Engineering a nanobody against a CRM domain-containing protein

The starting design is a 126-residue nanobody that sits against a CRM domain-containing protein from Longimonas, touching it with all three binding loops (CDR1, CDR2 and CDR3). All structures and outcomes described here come from computation, not from experiment.

Target sequence: MADTPSLTSKQRAFLRGASHDLDPVVRIGDSGLTDAVVAAVEEAFNTRELLKVKTLGASPNEVHALSDDLLARLDADESPVHVVQVIGSIMILYRPFPEEPELELP

Starting nanobody: EVQLVESGGGLVQAGDSLRLSCTASGRTLSTDRVAWFRQAPGKEREFVSVIKGYSGSTDYADSVRGRFSISADSAKNTVYLQMNSLKPEDTAVYYCAVTPPGTRSNPYLPSGYDHWGQGTQVTVSS

A model of the two together, with the target as the first chain:
Amino acid sequence: MADTPSLTSKQRAFLRGASHDLDPVVRIGDSGLTDAVVAAVEEAFNTRELLKVKTLGASPNEVHALSDDLLARLDADESPVHVVQVIGSIMILYRPFPEEPELELP
Amino acid sequence: EVQLVESGGGLVQAGDSLRLSCTASGRTLSTDRVAWFRQAPGKEREFVSVIKGYSGSTDYADSVRGRFSISADSAKNTVYLQMNSLKPEDTAVYYCAVTPPGTRSNPYLPSGYDHWGQGTQVTVSS
Repeated sequence: MADTPSLTSKQRAFLRGASHDLDPVVRIGDSGLTDAVVAAVEEAFNTRELLKVKTLGASPNEVHALSDDLLARLDADESPVHVVQVIGSIMILYRPFPEEPELELP
Repeated sequence: EVQLVESGGGLVQAGDSLRLSCTASGRTLSTDRVAWFRQAPGKEREFVSVIKGYSGSTDYADSVRGRFSISADSAKNTVYLQMNSLKPEDTAVYYCAVTPPGTRSNPYLPSGYDHWGQGTQVTVSS
């Protein structure tokens, strides 16, 4: 399996800026990364390339672990999923549409 | 939490110019896709113009192309619609609408937008 290309520093900065005013689409609570949470994130990606997921009550280490676990469970067959940033209780995720991406990365 | 406020409407004569403003709170318009729609009495909302904040690209309905111009001022968090050579057919309530960057939706349909302003009346007399 070919490696997923990493985002450049310029691309990450662009995506962070574009995400600034986004509201979280999904919240991860005490039950953690359930099948329902994964399904909600996938549903959001159907119409969005860039989204936020908010964790409730997670420590910084737990947020990072949750982001790794979530990426492993999301569909990346046609397009890679990137963690743009983890900041506080928020993870910012990017999955470009496989054909004609909406966001034109620098 | 997100509020869009249109302003600049009024009563003008055919051939006059008018500039509409759409100012946002709770969002930064410079990266959003922002559009103007209008609705004349008894008609459905129709697309007027769109600007993609992240690229600056613009588009216009055929009925206004060459007469209207959409632009943005990121410092004021405002999108403008400059309307020149106004005709009585341009009489309508004008709405601004936004959707976040990276959203796949039809930019020419009202269903393509998440947030709407209350509208500003433009009346063009002959």

Residues are numbered sequentially along each chain, not by an antibody scheme. In CDR1, Thr28 hydrogen-bonds to target Asp21, while Tyr54 in CDR2 meets target Glu102 and Leu103. In CDR3, Pro100 and Pro101 rest on target Leu22 and Ala18, and Gly102 and Arg104 pair their backbones with those of target Glu49 and Thr47. Arg104 also lies against target Phe97 and forms a salt bridge with Glu102. Each step mutates the parent sequence, meaning the best design so far, and only an improvement replaces it.

Step 1. Tyr54 to Phe is combined with Asp114 to Pro. Tyr54 hydrogen-bonds to the backbone of target Glu102 and leans on Leu103, while Asp114 in CDR3 grazes target Arg48. The pair is expected to make little difference, so the parent sequence stays. Neither new residue holds a steady contact, suggesting that the old contacts contribute little overall.

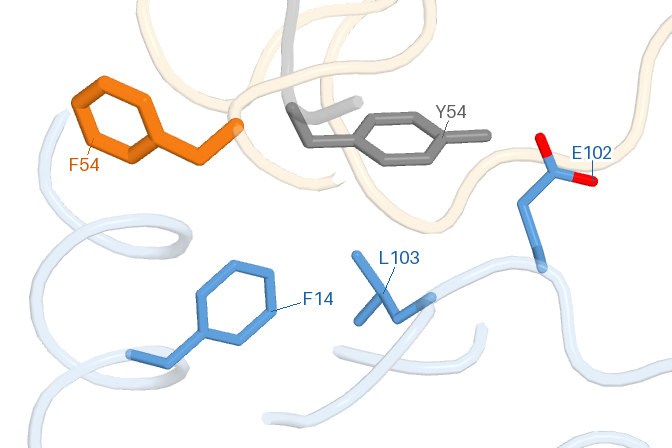
Tyr54 to Phe beside target Phe14, Glu102 and Leu103, with the old side chain in gray, the new one in orange and target residues in blue. These views use one predicted model apiece and draw its polar contacts as dashes; a bond that most other predictions lack is treated as absent in the text.

Step 2. Thr103 to Ile changes a CDR3 residue that only brushes target Thr47, Arg48 and Glu102. This mutation is expected to help and enters the parent sequence. Ile103 settles against target Arg48, probably because its larger nonpolar surface suits the hydrocarbon stretch of the arginine side chain.

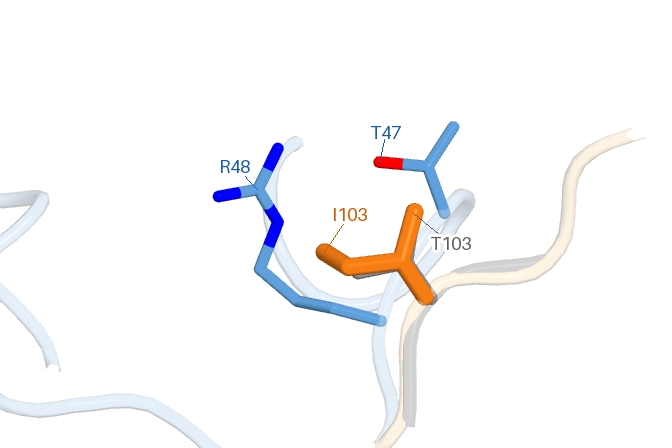
Thr103 to Ile beside target Thr47 and Arg48.

Step 3. Thr31 to Leu alters a CDR1 residue that now rests on Ala18 in a target helix. No appreciable change is expected, and the mutation is dropped. Leucine reaches only the same alanine. Elsewhere, binder Arg27 and Arg104 gain contacts while Ile103 loses one.

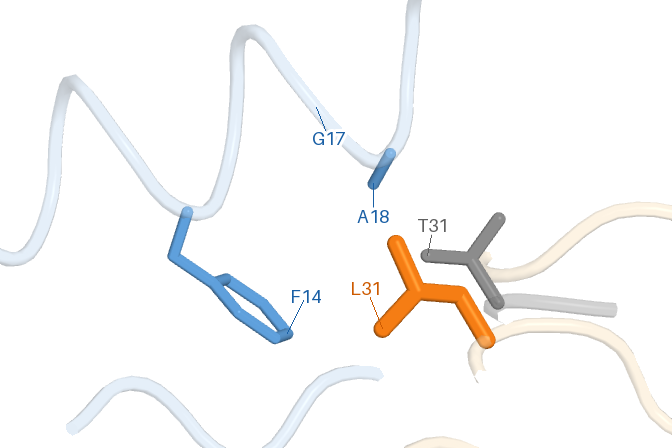
Thr31 to Leu beside target Phe14, Gly17 and Ala18.

Step 4. Thr31 to Ile and Ile103 to Met replace residues lying against target Ala18 and Arg48, respectively. Together they are expected neither to help nor to hurt, and neither is kept. Both contacts persist, so these side chains appear to do much the same job as the old ones.

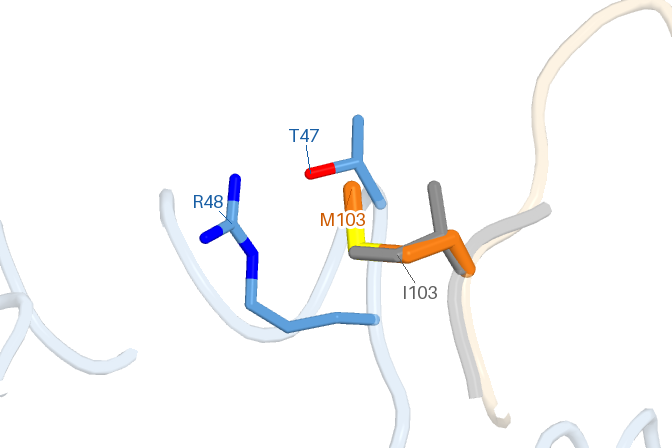
Ile103 to Met beside target Thr47 and Arg48.

Step 5. Gly102 to Trp acts where the CDR3 backbone hydrogen-bonds to that of target Glu49. It is expected to hurt badly. The nanobody can no longer be placed reliably on the target. Such a close approach between backbones probably leaves no room for an indole ring.

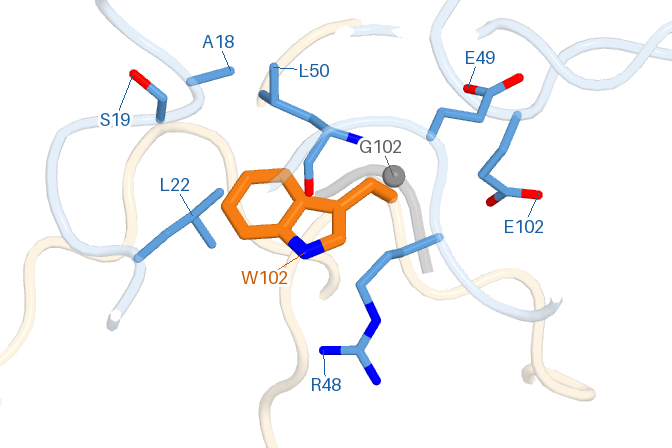
Gly102 to Trp, overlaid on the parent's pose, near target Leu22, Arg48, Glu49 and Leu50.

Step 6. Arg104 to Thr replaces a CDR3 residue that lies on target Phe97 and hydrogen-bonds to the backbones of Thr47 and Glu100. The change is expected to hurt severely, and no dependable binding arrangement emerges. Threonine could still offer a backbone hydrogen bond, so the loss likely reflects arginine's reach and positive charge beside an acidic target loop.

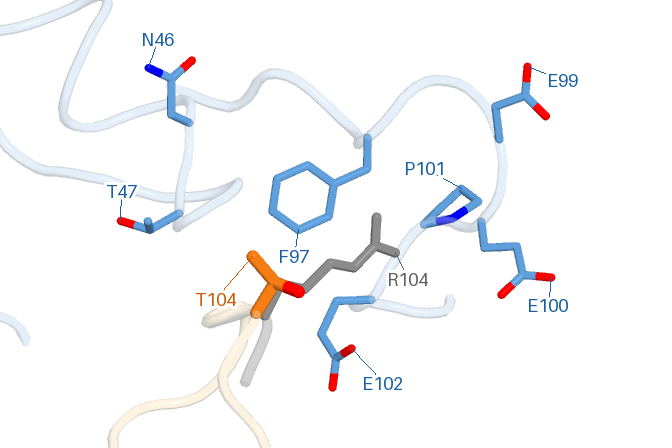
Arg104 to Thr among target Thr47, Phe97, Glu100 and Glu102.

Step 7. Ile103 to Pro changes the residue resting on target Arg48. This is expected to hurt greatly, leaving the nanobody's position uncertain. Proline restricts backbone geometry and may distort the segment whose flanking residues both hydrogen-bond to the target.

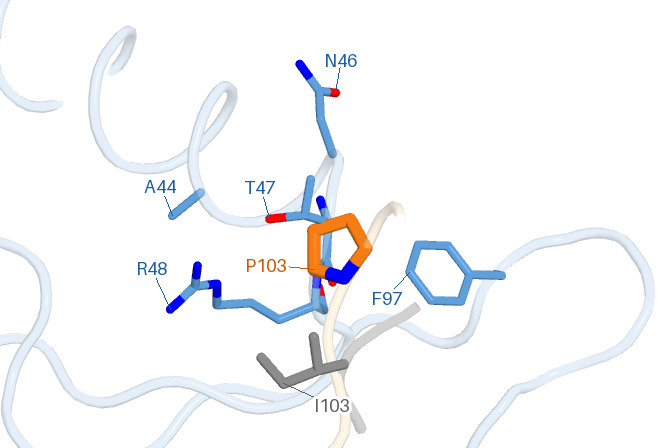
Ile103 to Pro, overlaid on the parent's pose, near target Thr47, Arg48 and Phe97.

Step 8. Thr31 to Tyr accompanies Thr99 to Val. Thr31 touches target Ala18, whereas Thr99 in CDR3 has no lasting target contact. The combination is expected to help greatly, and both mutations join the parent sequence. Tyr31 spans target Phe14, Gly17 and Ala18, while Val99 still lacks a steady partner. The small glycine and alanine plausibly leave a flat patch of helix for the ring, although this step alone cannot divide the credit.

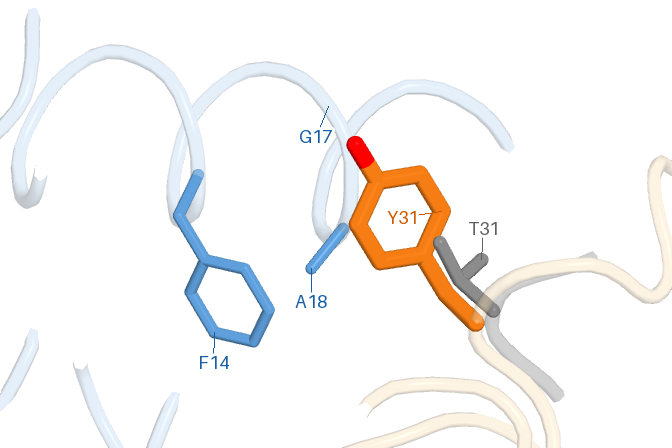
Thr31 to Tyr beside target Phe14, Gly17 and Ala18.

Step 9. Tyr54 to Gly removes a CDR2 side chain that touches target Phe14 and Leu103 and hydrogen-bonds to the Glu102 backbone. The mutation is expected to help and is carried forward. Gly54 only skims Phe14, but binder Lys52 gains salt bridges to target Glu102 and Glu104 and a hydrogen bond to the Glu102 backbone. Removing the ring, which phenylalanine retains in step 1, may let the lysine approach this acidic loop.

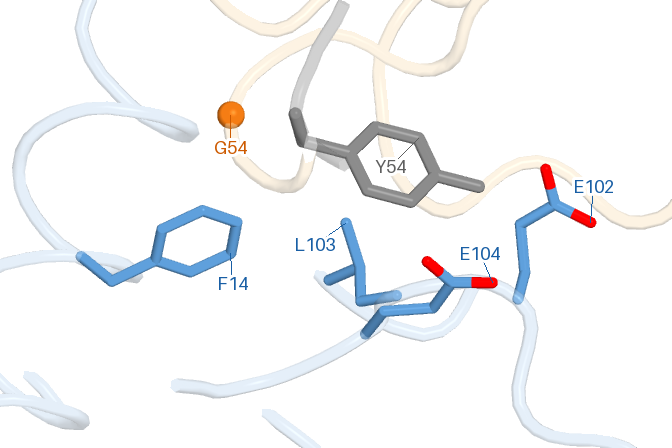
Tyr54 to Gly beside target Phe14, Glu102, Leu103 and Glu104.

Step 10. Thr28 to Val is paired with Ser57 to Ile. Thr28 hydrogen-bonds to target Asp21 through both backbone and side chain, and Ser57 in CDR2 bonds to target Glu104. These mutations are expected to hurt. Val28 keeps only the backbone bond, and Ile57 scarcely reaches Glu104. Losing hydroxyl partners for the carboxylates is the likely cause, though either mutation could dominate.

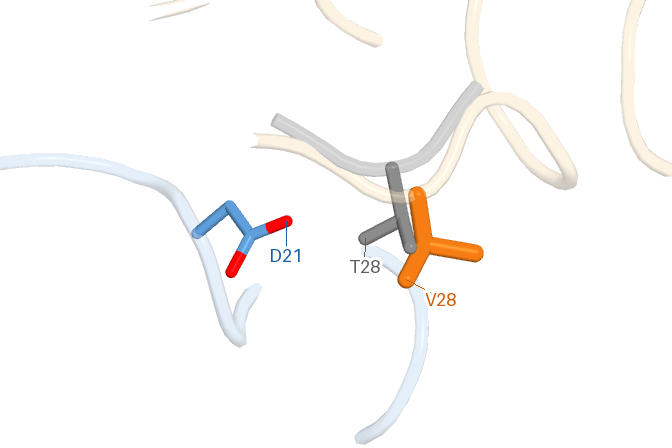
Thr28 to Val beside target Asp21.

Step 11. Ile103 to Asn puts an amide where isoleucine lies against target Arg48. It is expected to hurt. Asn103 makes only glancing contact with target Thr47 and Glu102. Like the original threonine, it seems to offer too little nonpolar surface to cover Arg48.

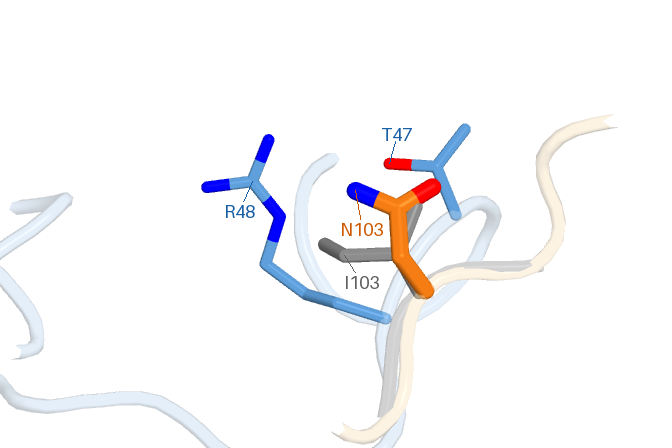
Ile103 to Asn beside target Thr47 and Arg48.

Step 12. Arg27 to Lys changes a CDR1 residue that leans on target Asp21. The expected effect is negligible, so arginine stays. Lysine hardly reaches Asp21, suggesting that this contact is minor or that the retained charge suffices.

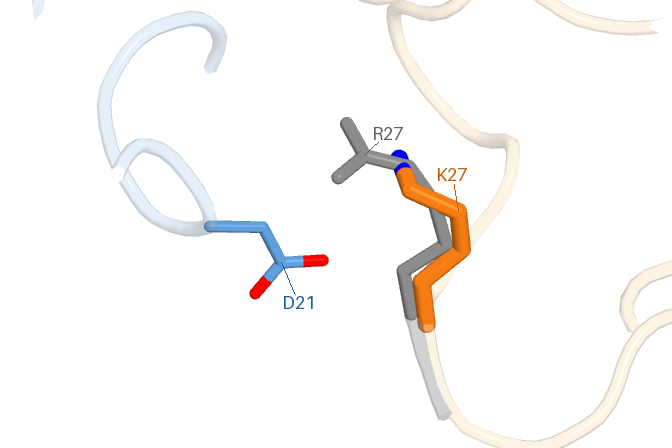
Arg27 to Lys beside target Asp21.

Step 13. Pro101 to Arg replaces the CDR3 residue seated on target Ala18. This substitution is expected to hurt badly. Arg101 nevertheless touches target Ala18 and Leu22 and hydrogen-bonds to the Ala18 backbone, so the contacts do not explain the result. Proline's rigidity may help hold the loop in shape.

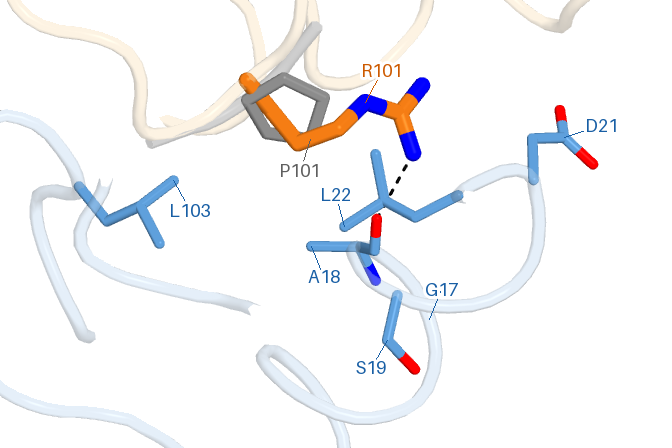
Pro101 to Arg near target Ala18, Asp21 and Leu22.

Step 14. Tyr31 to Leu replaces the ring covering target Phe14, Gly17 and Ala18. The exchange is expected to hurt. Leucine keeps Phe14 and Ala18 but misses Gly17, and binder Arg33, Lys52 and Ser55 lose polar contacts with the acidic loop. Because Val99 is unchanged, tyrosine itself contributes, probably through broader coverage of the helix.

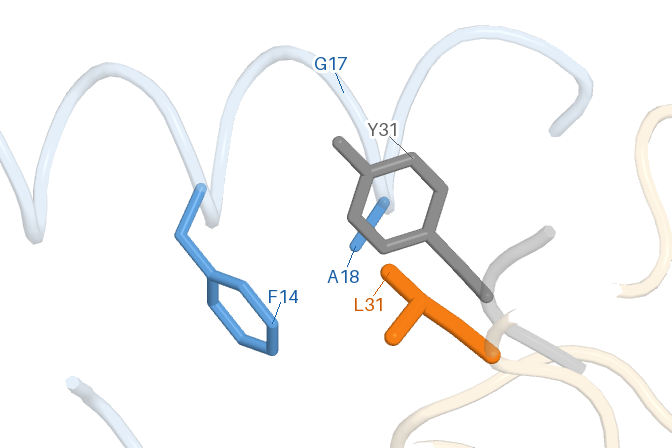
Tyr31 to Leu beside target Phe14, Gly17 and Ala18.

Step 15. Gly102 to Gln and Arg104 to Asn change the residues paired with the backbones of target Glu49 and Thr47; Arg104 also rests on target Phe97. Together they are expected to hurt severely. No trustworthy pose remains. Crowding at binder position 102 and lost reach at 104 would fit steps 5 and 6, but cannot be separated here.

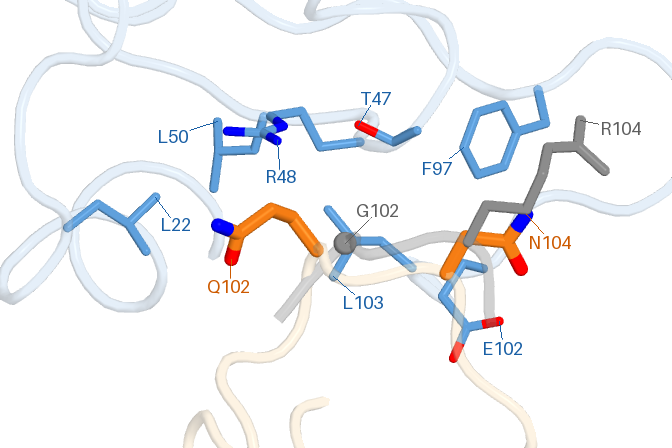
Gly102 to Gln and Arg104 to Asn near target Leu22, Thr47, Arg48 and Phe97.

Step 16. Arg33 to Lys alters a CDR1 residue that forms a salt bridge with target Glu102. Little change is expected, and the parent sequence stands. Lysine keeps the bridge, so either positive side chain appears to serve.

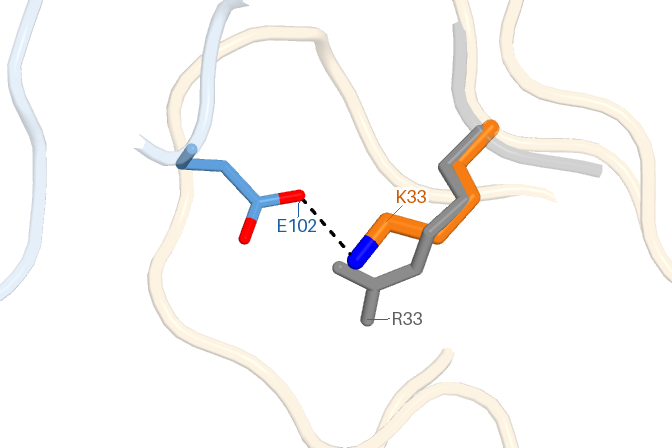
Arg33 to Lys beside target Glu102.

The best design is the one reached in step 9, carrying Thr31 to Tyr, Tyr54 to Gly, Thr99 to Val and Thr103 to Ile. Its interface is confidently modelled and predicted to be far better than that of the starting design.

Final nanobody: EVQLVESGGGLVQAGDSLRLSCTASGRTLSYDRVAWFRQAPGKEREFVSVIKGGSGSTDYADSVRGRFSISADSAKNTVYLQMNSLKPEDTAVYYCAVVPPGIRSNPYLPSGYDHWGQGTQVTVSS

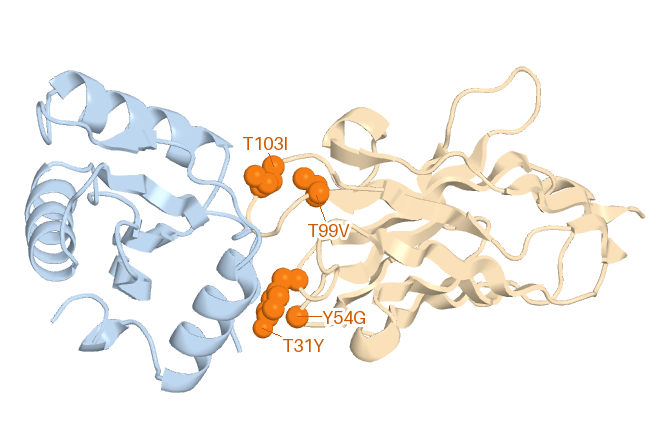
The final complex, with the target in pale blue, the nanobody in pale orange and side chains that differ from the start as orange spheres.

Against this target, the predictions favor a CDR3 that pairs its backbone with target Thr47 and Glu49. That means proline at binder position 101, glycine at 102, a sizeable nonpolar residue such as isoleucine or methionine at 103, and arginine at 104. They also favor tyrosine at binder position 31, covering the target helix from Phe14 to Ala18.

Around this core, target Asp21, Glu102 and Glu104 are met by the binder's hydroxyls at 28, 55 and 57 and positive charges at 33 and 52, with glycine at 54 apparently making room. The predictions disfavor arginine at binder position 101, bulk at 102, proline or small polar residues at 103, a short side chain at 104, and making both 28 and 57 nonpolar.